# Refining a nanobody against Artemin a

The target, Artemin a from Percomorphaceae: PKRPKGSASCRVEKRQTRVRELGLGYDSDEIVLFKYCVGSCRPARRNYDLALGALAARGAISARKVSGRPCCRPTRYETVSFMDARAMWQTIRWLSAADCGCVG

The starting nanobody, numbered sequentially rather than by an antibody scheme: QVKLEESGGGLVQAGRSLRLSCAASEHTFSRYHMGWFRQAPGKERESVAVIKYDGSLTSYADSVKGRFTISRDNAKKTLYLQMNSLKPEDTAVYYCAAKELYSSGKISWGQGTQVTVSS

Predicted complex (target, then binder):
Amino acid sequence: PKRPKGSASCRVEKRQTRVRELGLGYDSDEIVLFKYCVGSCRPARRNYDLALGALAARGAISARKVSGRPCCRPTRYETVSFMDARAMWQTIRWLSAADCGCVG
Amino acid sequence: QVKLEESGGGLVQAGRSLRLSCAASEHTFSRYHMGWFRQAPGKERESVAVIKYDGSLTSYADSVKGRFTISRDNAKKTLYLQMNSLKPEDTAVYYCAAKELYSSGKISWGQGTQVTVSS
Repeated sequence: PKRPKGSASCRVEKRQTRVRELGLGYDSDEIVLFKYCVGSCRPARRNYDLALGALAARGAISARKVSGRPCCRPTRYETVSFMDARAMWQTIRWLSAADCGCVG
Repeated sequence: QVKLEESGGGLVQAGRSLRLSCAASEHTFSRYHMGWFRQAPGKERESVAVIKYDGSLTSYADSVKGRFTISRDNAKKTLYLQMNSLKPEDTAVYYCAAKELYSSGKISWGQGTQVTVSS
């Protein structure tokens, strides 16, 4: 069976936003396309994850304290450029997510 | 993706003038902020002059203020750089650059045109 694209739990989404609203201290009302990661990740099944689960189930470690899932995060970033209020071209590296994936 | 083609470069004596042009392929040229950048051998590309999509605001690097003038003709989809009182330090490859409004903010670059100023 095919997996619909909309059922993927970790993906890139896009939003037009004013640069001023990014909270990075730039004086610009220019609208840019901000790309970010949404969704969640399935539990990993590596030996680490299996052992962690077994030890937590026995009470040997606190299940409440562990982080047992990969996180949906950028796997690549891209630069965003814009014009500030003084007509200076500004560049912010590592701002937008170019790709998203499950990390961890 | 807008395609940009620079022209007007060449060899010129110090103190003389050149005018660079950049033709754009995009029908919605008026949706682009435009700029001229330059890169000398062994140096990083630097901003020379920038002009807002509607022409209402410009800025210049300190090293070219009073000598260079950026302008645009949205009907002709063309960006210009008038370079007066040229100095040997202005020698570089000059690039046309464009940034579309309401986009990811990626800059589109031309292939560049060489300007060489001899003393």

Every structure and effect on binding here was computed, not measured, and rests on how a predicted interface was rated.

## Trial 1

G35->Y + S59->R, compared with the starting design, was predicted to reduce affinity for the target. The binder's G35, in CDR1, had grazed the target's W89, while S59, in CDR2, had hydrogen-bonded to the backbone of the target's A87. Both replacements were much larger and may have crowded the interface, but the variant could not be reliably placed on the target.

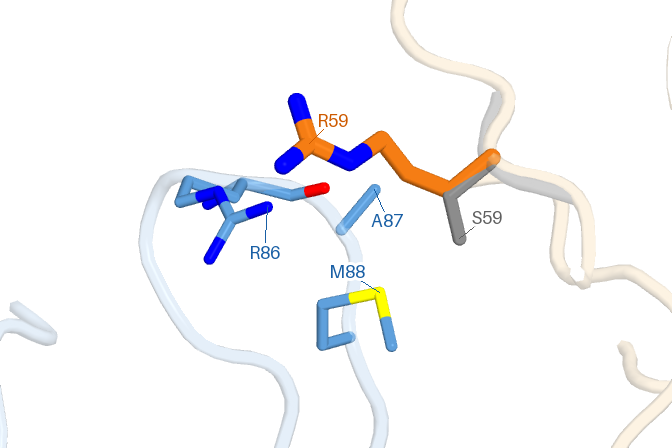
S59->R near the target's R86, A87 and M88, with the variant laid onto the earlier pose, the old side chain gray, the new one orange and target residues blue. Each close-up shows one of several predicted models, with close polar atoms joined by dashes; the text goes by what most predictions agree on, which may be fewer bonds.

## Trial 2

With H33->M + K52->M, the modelled complex seemed more loosely bound. The binder's H33 (CDR1) had hydrogen-bonded to the target's E30, and both it and K52 (CDR2) had rested against the target's M83. Methionine offers a carboxylate no hydrogen bond, a plausible cost, though no dependable pose emerged to confirm it.

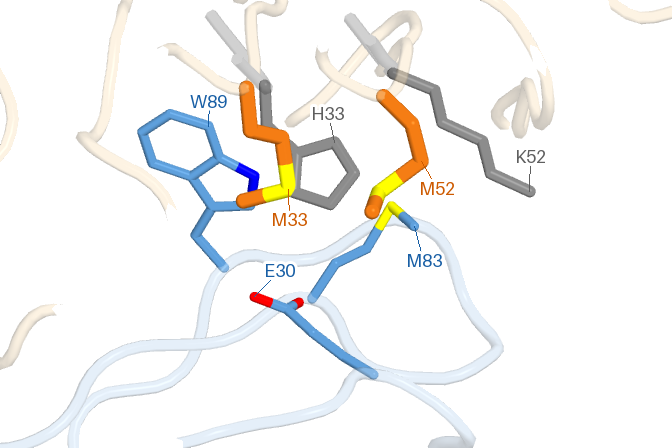
H33->M + K52->M beside the target's E30, M83 and W89.

## Trial 3

The K99->R + S104->L swaps in CDR3 compromised predicted affinity. The binder's K99 had formed a salt bridge with the target's E30, and S104 had skimmed the target's L33 and E78 to S81. Arginine kept the charge, whereas leucine replaced a small polar group with a greasy one. The new pose was too uncertain to show which mattered.

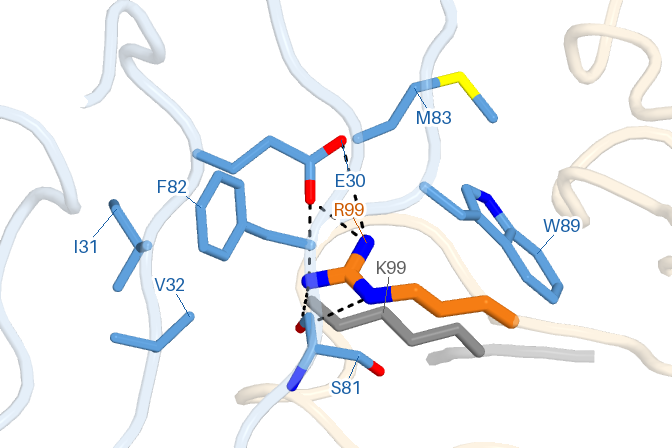
K99->R among the target's E30, S81, F82 and W89.

## Trial 4

Against the running best, A97->F + Y102->H was predicted to leave binding about unchanged, and was not kept. In CDR3, F97 met the target's W89 as alanine had. H102 still lay against the target's I31 and bonded to its backbone, while also reaching the target's E30. The main contacts survived, which probably explained the tie.

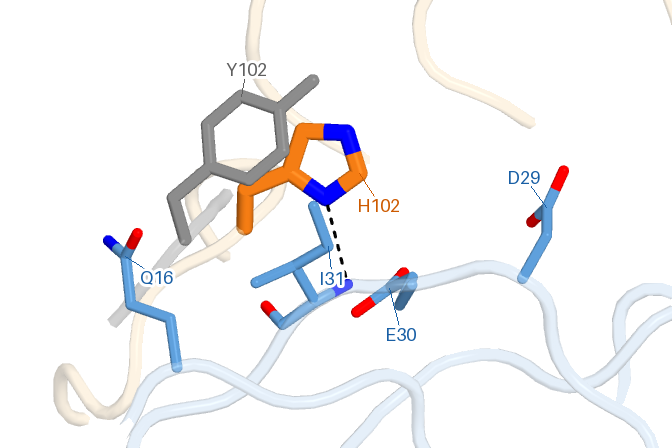
Y102->H near the target's Q16, E30 and I31.

## Trial 5

Put simply, L57->R + E100->P made the binder stick less tightly in the prediction. The binder's L57 (CDR2) had leaned on the target's A87, while E100 (CDR3) had no lasting partner. Proline restricts a backbone and might have bent CDR3, but without a credible pose the cause stayed open.

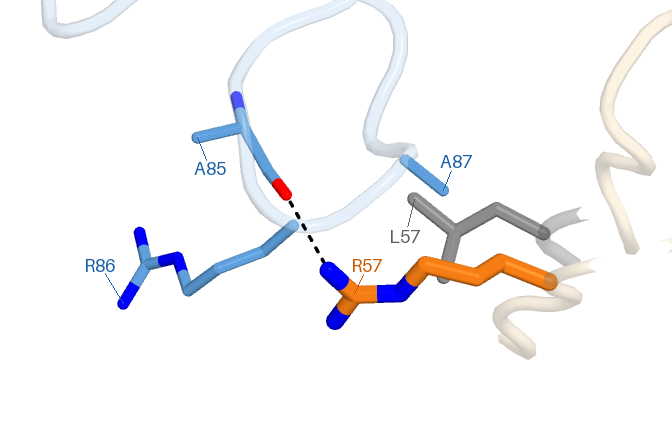
L57->R beside the target's A85, R86 and A87.

## Trial 6

H33->D + G105->E, compared with the running best, was predicted to lower affinity. Aspartate replaced the binder's hydrogen-bond partner for the target's E30 with a like charge, and glutamate added bulk where CDR3 had brushed the target's S81. Either could have hurt, and the variant's position on the target remained unresolved.

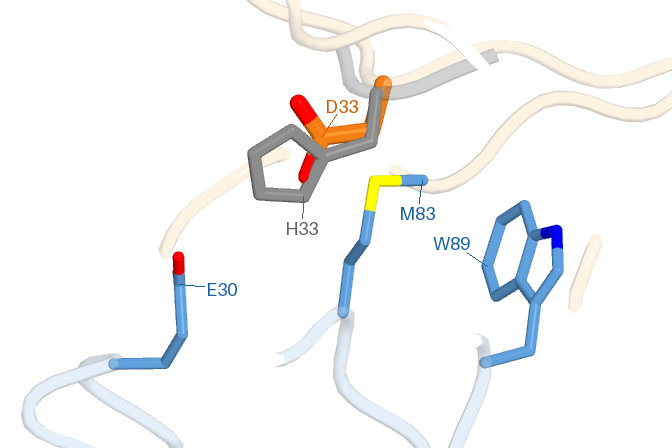
H33->D near the target's E30, M83 and W89.

## Trial 7

With K99->R + Y102->K, the modelled complex seemed about as tightly bound, so the running best stood. The binder's R99 kept the salt bridge to the target's E30, adding a bond to the target's S81 backbone and contact with F82. The binder's K102 touched the target's I31 but lost the backbone pairing. Arginine thus looked acceptable, casting suspicion on S104->L in trial 3.

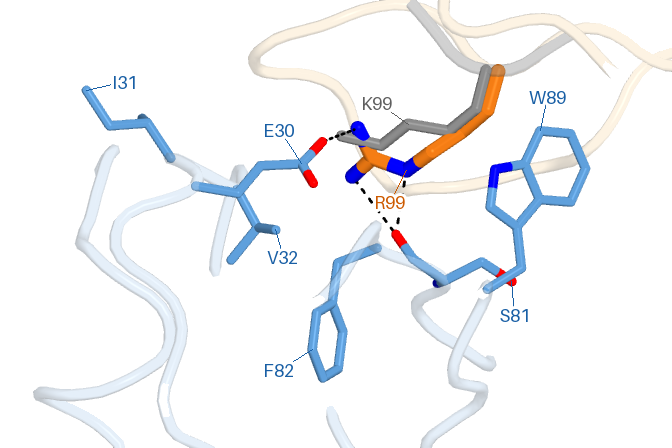
K99->R with the target's E30, S81, F82 and W89.

## Trial 8

The K52->I + L57->F + S104->Y swaps weakened predicted affinity. The old binder residues had lain against the target's M83, against A87 and near L33, respectively. Branched or aromatic replacements may have fitted poorly, but no trustworthy pose was available to separate their effects.

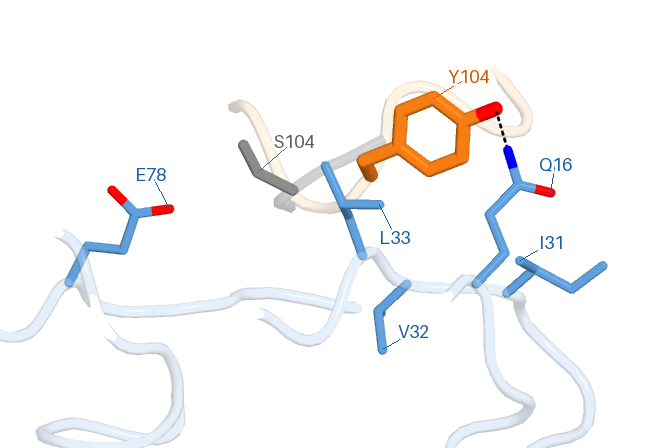
S104->Y near the target's Q16, V32, L33 and E78.

## Trial 9

Against the running best, H33->R + Y102->G was predicted to make a poorer binder. Arginine might have complemented the target's E30, but it reaches much farther than histidine. Glycine removed the side chain that had met the target's I31. With the placement uncertain, neither swap could be singled out.

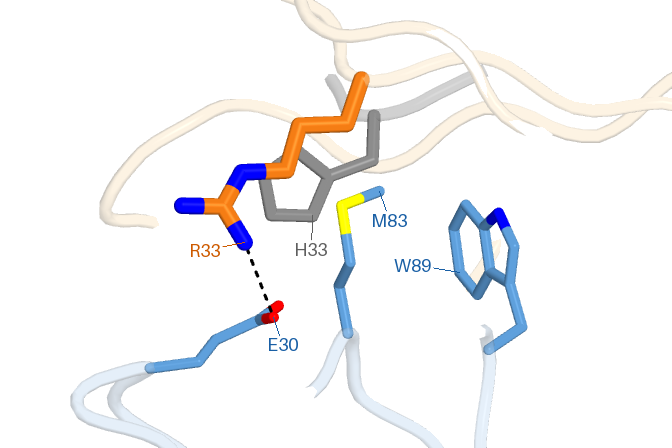
H33->R beside the target's E30, M83 and W89.

## Trial 10

In short, G35->Y + A97->P + K99->I was expected to loosen the binder's hold. All three binder positions had bordered the target's W89, and isoleucine could not replace lysine's salt bridge to the target's E30. Added bulk and a constrained backbone were also possible costs, though no convincing pose was found.

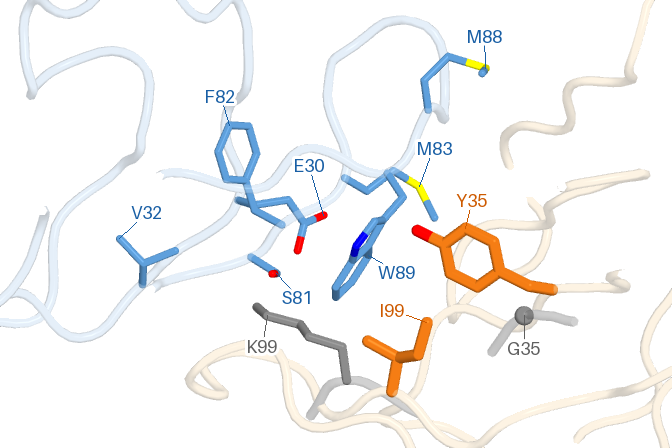
K99->I + G35->Y around the target's E30, M83 and W89.

## Trial 11

V50->S + S103->T + K106->G, compared with the running best, was predicted to enhance affinity, and all three swaps were carried forward. In CDR2, S50 stayed against the target's W89 and exchanged valine's contact with the target's M83 for a hydrogen bond to the A87 backbone, a bond the binder's S59 lost.

In CDR3, T103 lost its backbone pairing with the target's L33, G106 came close to the target's T79 and S81, and S104 gained a hydrogen bond to the target's E78. Glycine's flexibility may have let the loop settle, but no swap was tested alone.

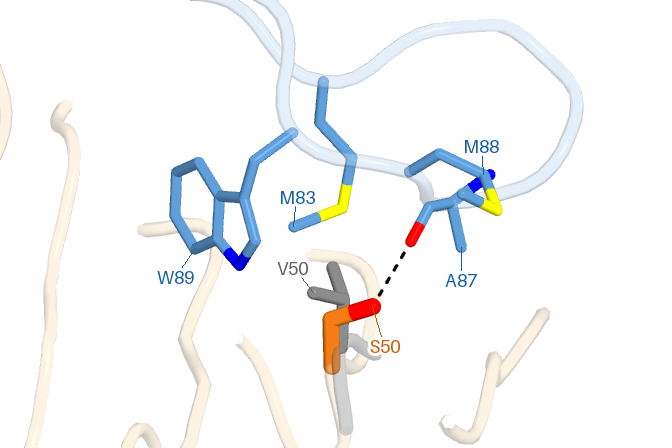
V50->S among the target's M83, A87, M88 and W89.

## Trial 12

With A98->F + I107->F, both in CDR3, the modelled complex seemed more loosely bound. The binder's F98 lost alanine's faint contact with the target's W89, while F107 kept its own contact with W89 and added the target's S81. These small differences did not explain the decline.

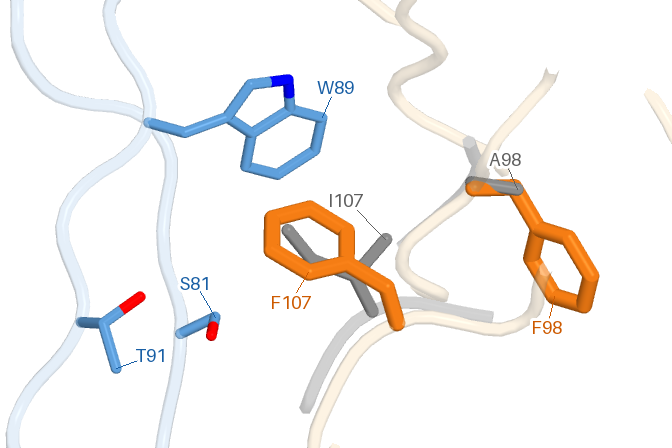
I107->F + A98->F near the target's S81, W89 and T91.

## Trial 13

The S59->H + Y102->M + G105->W swaps largely spared predicted affinity and were not adopted. The binder's H59 extended its contact from the target's A87 to M88, and M102 stayed against the target's I31. W105 lost glycine's backbone pairing with the target's S81, while the binder's S104 switched its hydrogen bond from the target's E78 to Q16. Gains and losses apparently balanced.

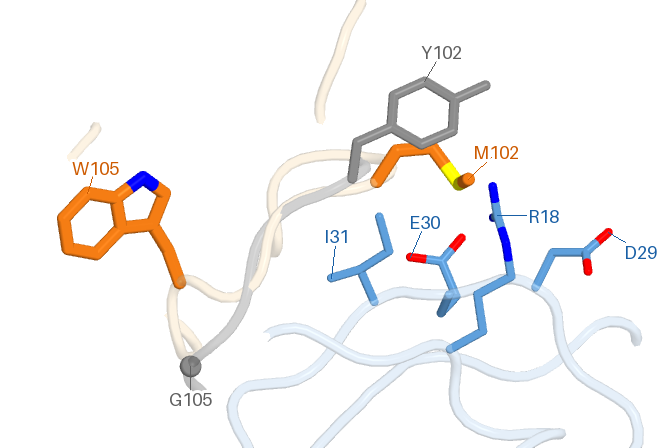
Y102->M + G105->W near the target's R18, E30 and I31, with the old binder laid onto the new pose.

## Trial 14

Against the running best, S59->N + Y102->G was predicted to yield a better binder, and both swaps were kept. The binder's N59 hydrogen-bonded to the backbone of the target's R86 while staying against A87. G102 traded side-chain contact for backbone hydrogen bonds to the target's Q16 and I31, and the binder's T103 regained its pairing with the target's L33.

Such bonds suit an exposed strand edge, suggesting that CDR3 now lay along it more closely. Y102->G had also appeared in trial 9, so its value probably depended on the accompanying residues.

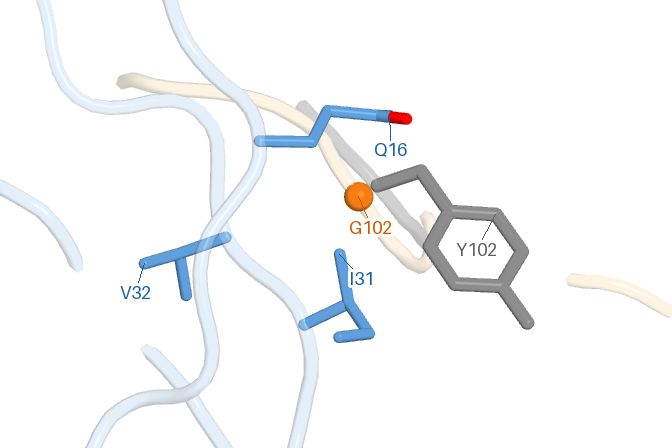
Y102->G beside the target's Q16, I31 and V32.

## Trial 15

Put simply, G35->L + I51->M made the binder stick far less tightly in the prediction. The binder's L35 pressed against the target's M83 and W89, while M51 (CDR2) remained marginal. The pose shifted, and the binder's K52 and K99 lost hydrogen bonds to the target's D84 and S81 backbones. Together with the tyrosine trials, this suggested that position 35 had little room.

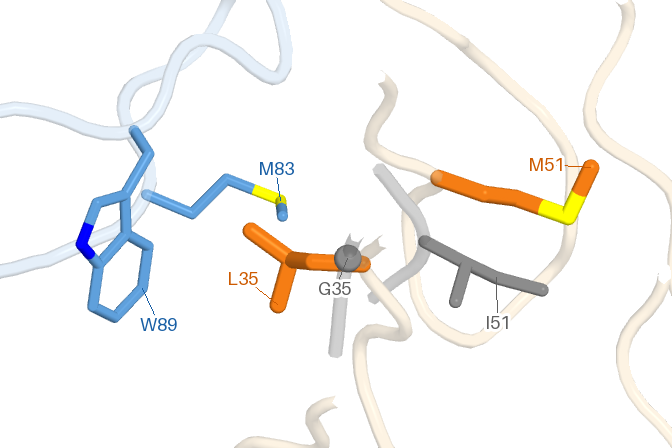
G35->L + I51->M near the target's M83 and W89.

## Trial 16

S104->T + G105->D, compared with the running best, was predicted to reduce affinity sharply. The binder's T104 touched the target's V32 and L33 but lost serine's hydrogen bond to E78. D105 gave up glycine's backbone pairing with the target's T79 and S81, and the binder's K52 and K99 again lost their bonds to the target's backbone. The damage seemed to spread beyond the swapped sites.

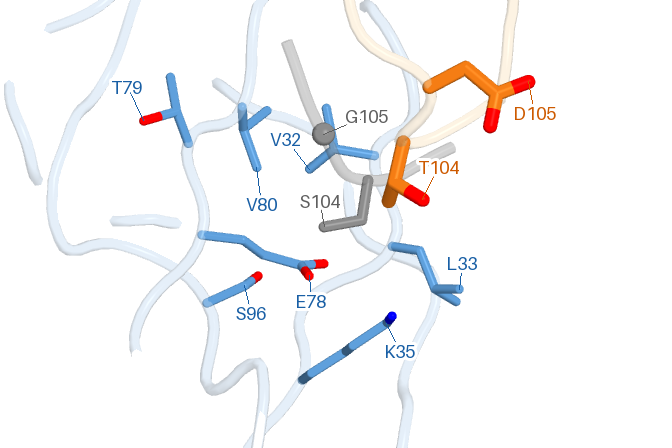
S104->T + G105->D near the target's V32, L33, E78 and T79.

## Trial 17

With I51->V + G105->Y, the modelled complex seemed much more loosely bound. The binder's V51 still only grazed the target's M83, but Y105 lost the backbone pairing with the target's T79 and S81. The binder's G102 and T103 also lost bonds to the target's Q16 and L33. Tryptophan at 105 had been tolerated in trial 13, so glycine may have mattered more once CDR3 formed its fuller set of backbone bonds.

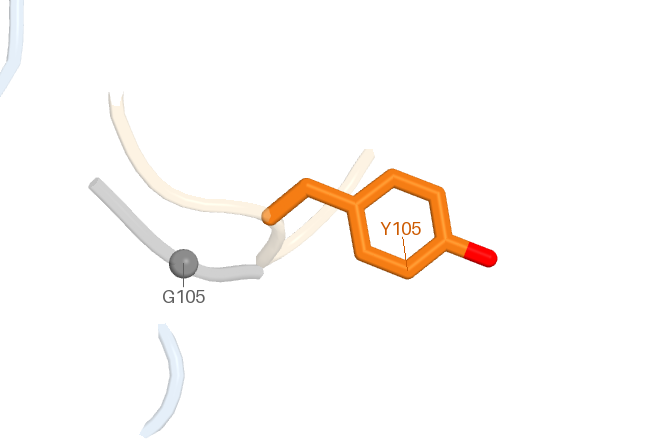
G105->Y with the old binder laid onto the new pose and no target residue close enough to draw.

## Trial 18

The H33->D + L57->K swaps left predicted affinity about the same and were set aside. The binder's D33 placed a like charge near the target's E30, but the binder's K52 formed a salt bridge to that glutamate, perhaps compensating. K57 met the target's R86 and A87 as leucine had. Unlike in trial 6, aspartate came at no evident net cost.

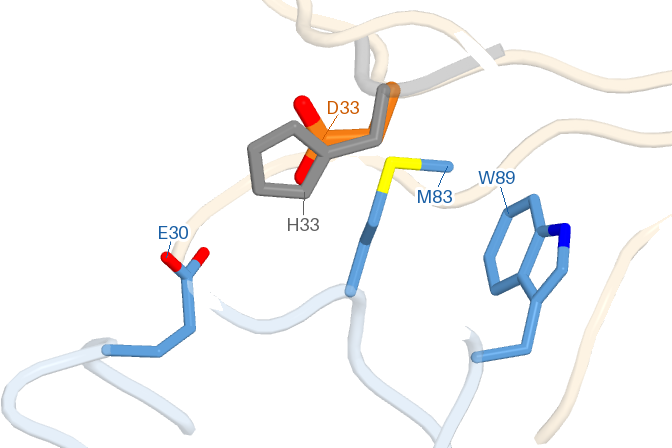
H33->D with the target's E30, M83 and W89.

## Trial 19

Against the running best, H33->S + L101->I was predicted to make a better binder, and both swaps were retained. The binder's S33 kept the hydrogen bond to the target's E30 and contact with M83, while I101 (CDR3) rested against E30 more fully than leucine had. The binder's K52 exchanged its bond to the target's D84 backbone for a salt bridge with E30. A smaller, neutral residue at 33 may have made room for it, although the swaps were not separated.

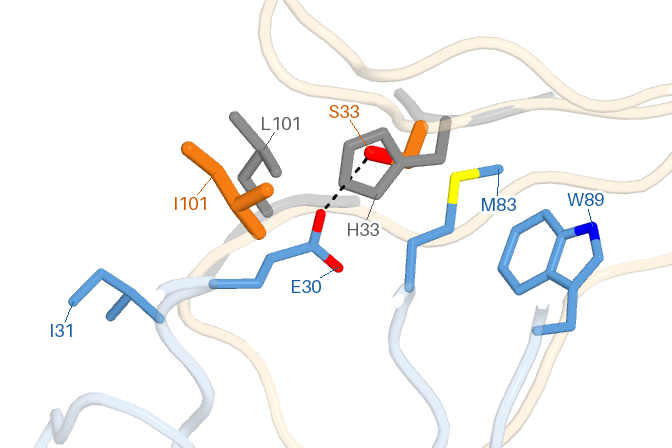
H33->S + L101->I around the target's E30, I31, M83 and W89.

## The final design

The overall best carried H33->S + V50->S + S59->N + L101->I + Y102->G + S103->T + K106->G. It was predicted to bind far better than the start, with a confidently modelled interface.

Its sequence: QVKLEESGGGLVQAGRSLRLSCAASEHTFSRYSMGWFRQAPGKERESVASIKYDGSLTNYADSVKGRFTISRDNAKKTLYLQMNSLKPEDTAVYYCAAKEIGTSGGISWGQGTQVTVSS

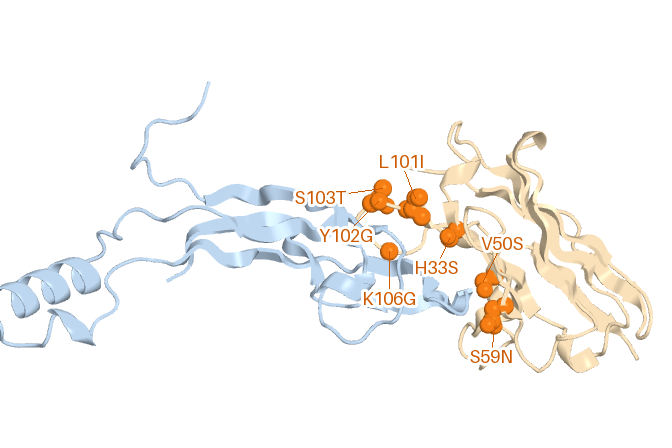
The whole final complex, with the target pale blue, the binder pale orange and side chains that differ from the start as orange spheres.

## What this target wants from a binder

The predictions favored a CDR3 that bonded through its backbone, with the binder's G102, T103 and G105 pairing with the target's I31, L33, T79 and S81. Small residues suited this stretch, including the binder's S104, whose hydroxyl reached the target's E78 and S96.

Around the target's E30, they favored a small hydrogen-bond donor at binder position 33, lysine at 52 and isoleucine at 101. The polar S50 and N59 of the binder served the target's backbone at A87 and R86, with L57 resting alongside. The target's W89 was covered by the binder's hydrophobic F37 and I107 and by the long chain of K99, which also bonded to the target's S81 backbone.

Since swaps always came in groups, the warnings are inferences. The predictions favored avoiding bulk at binder position 35, keeping serine at 104, and leaving glycine at 105 once the backbone pairing had formed.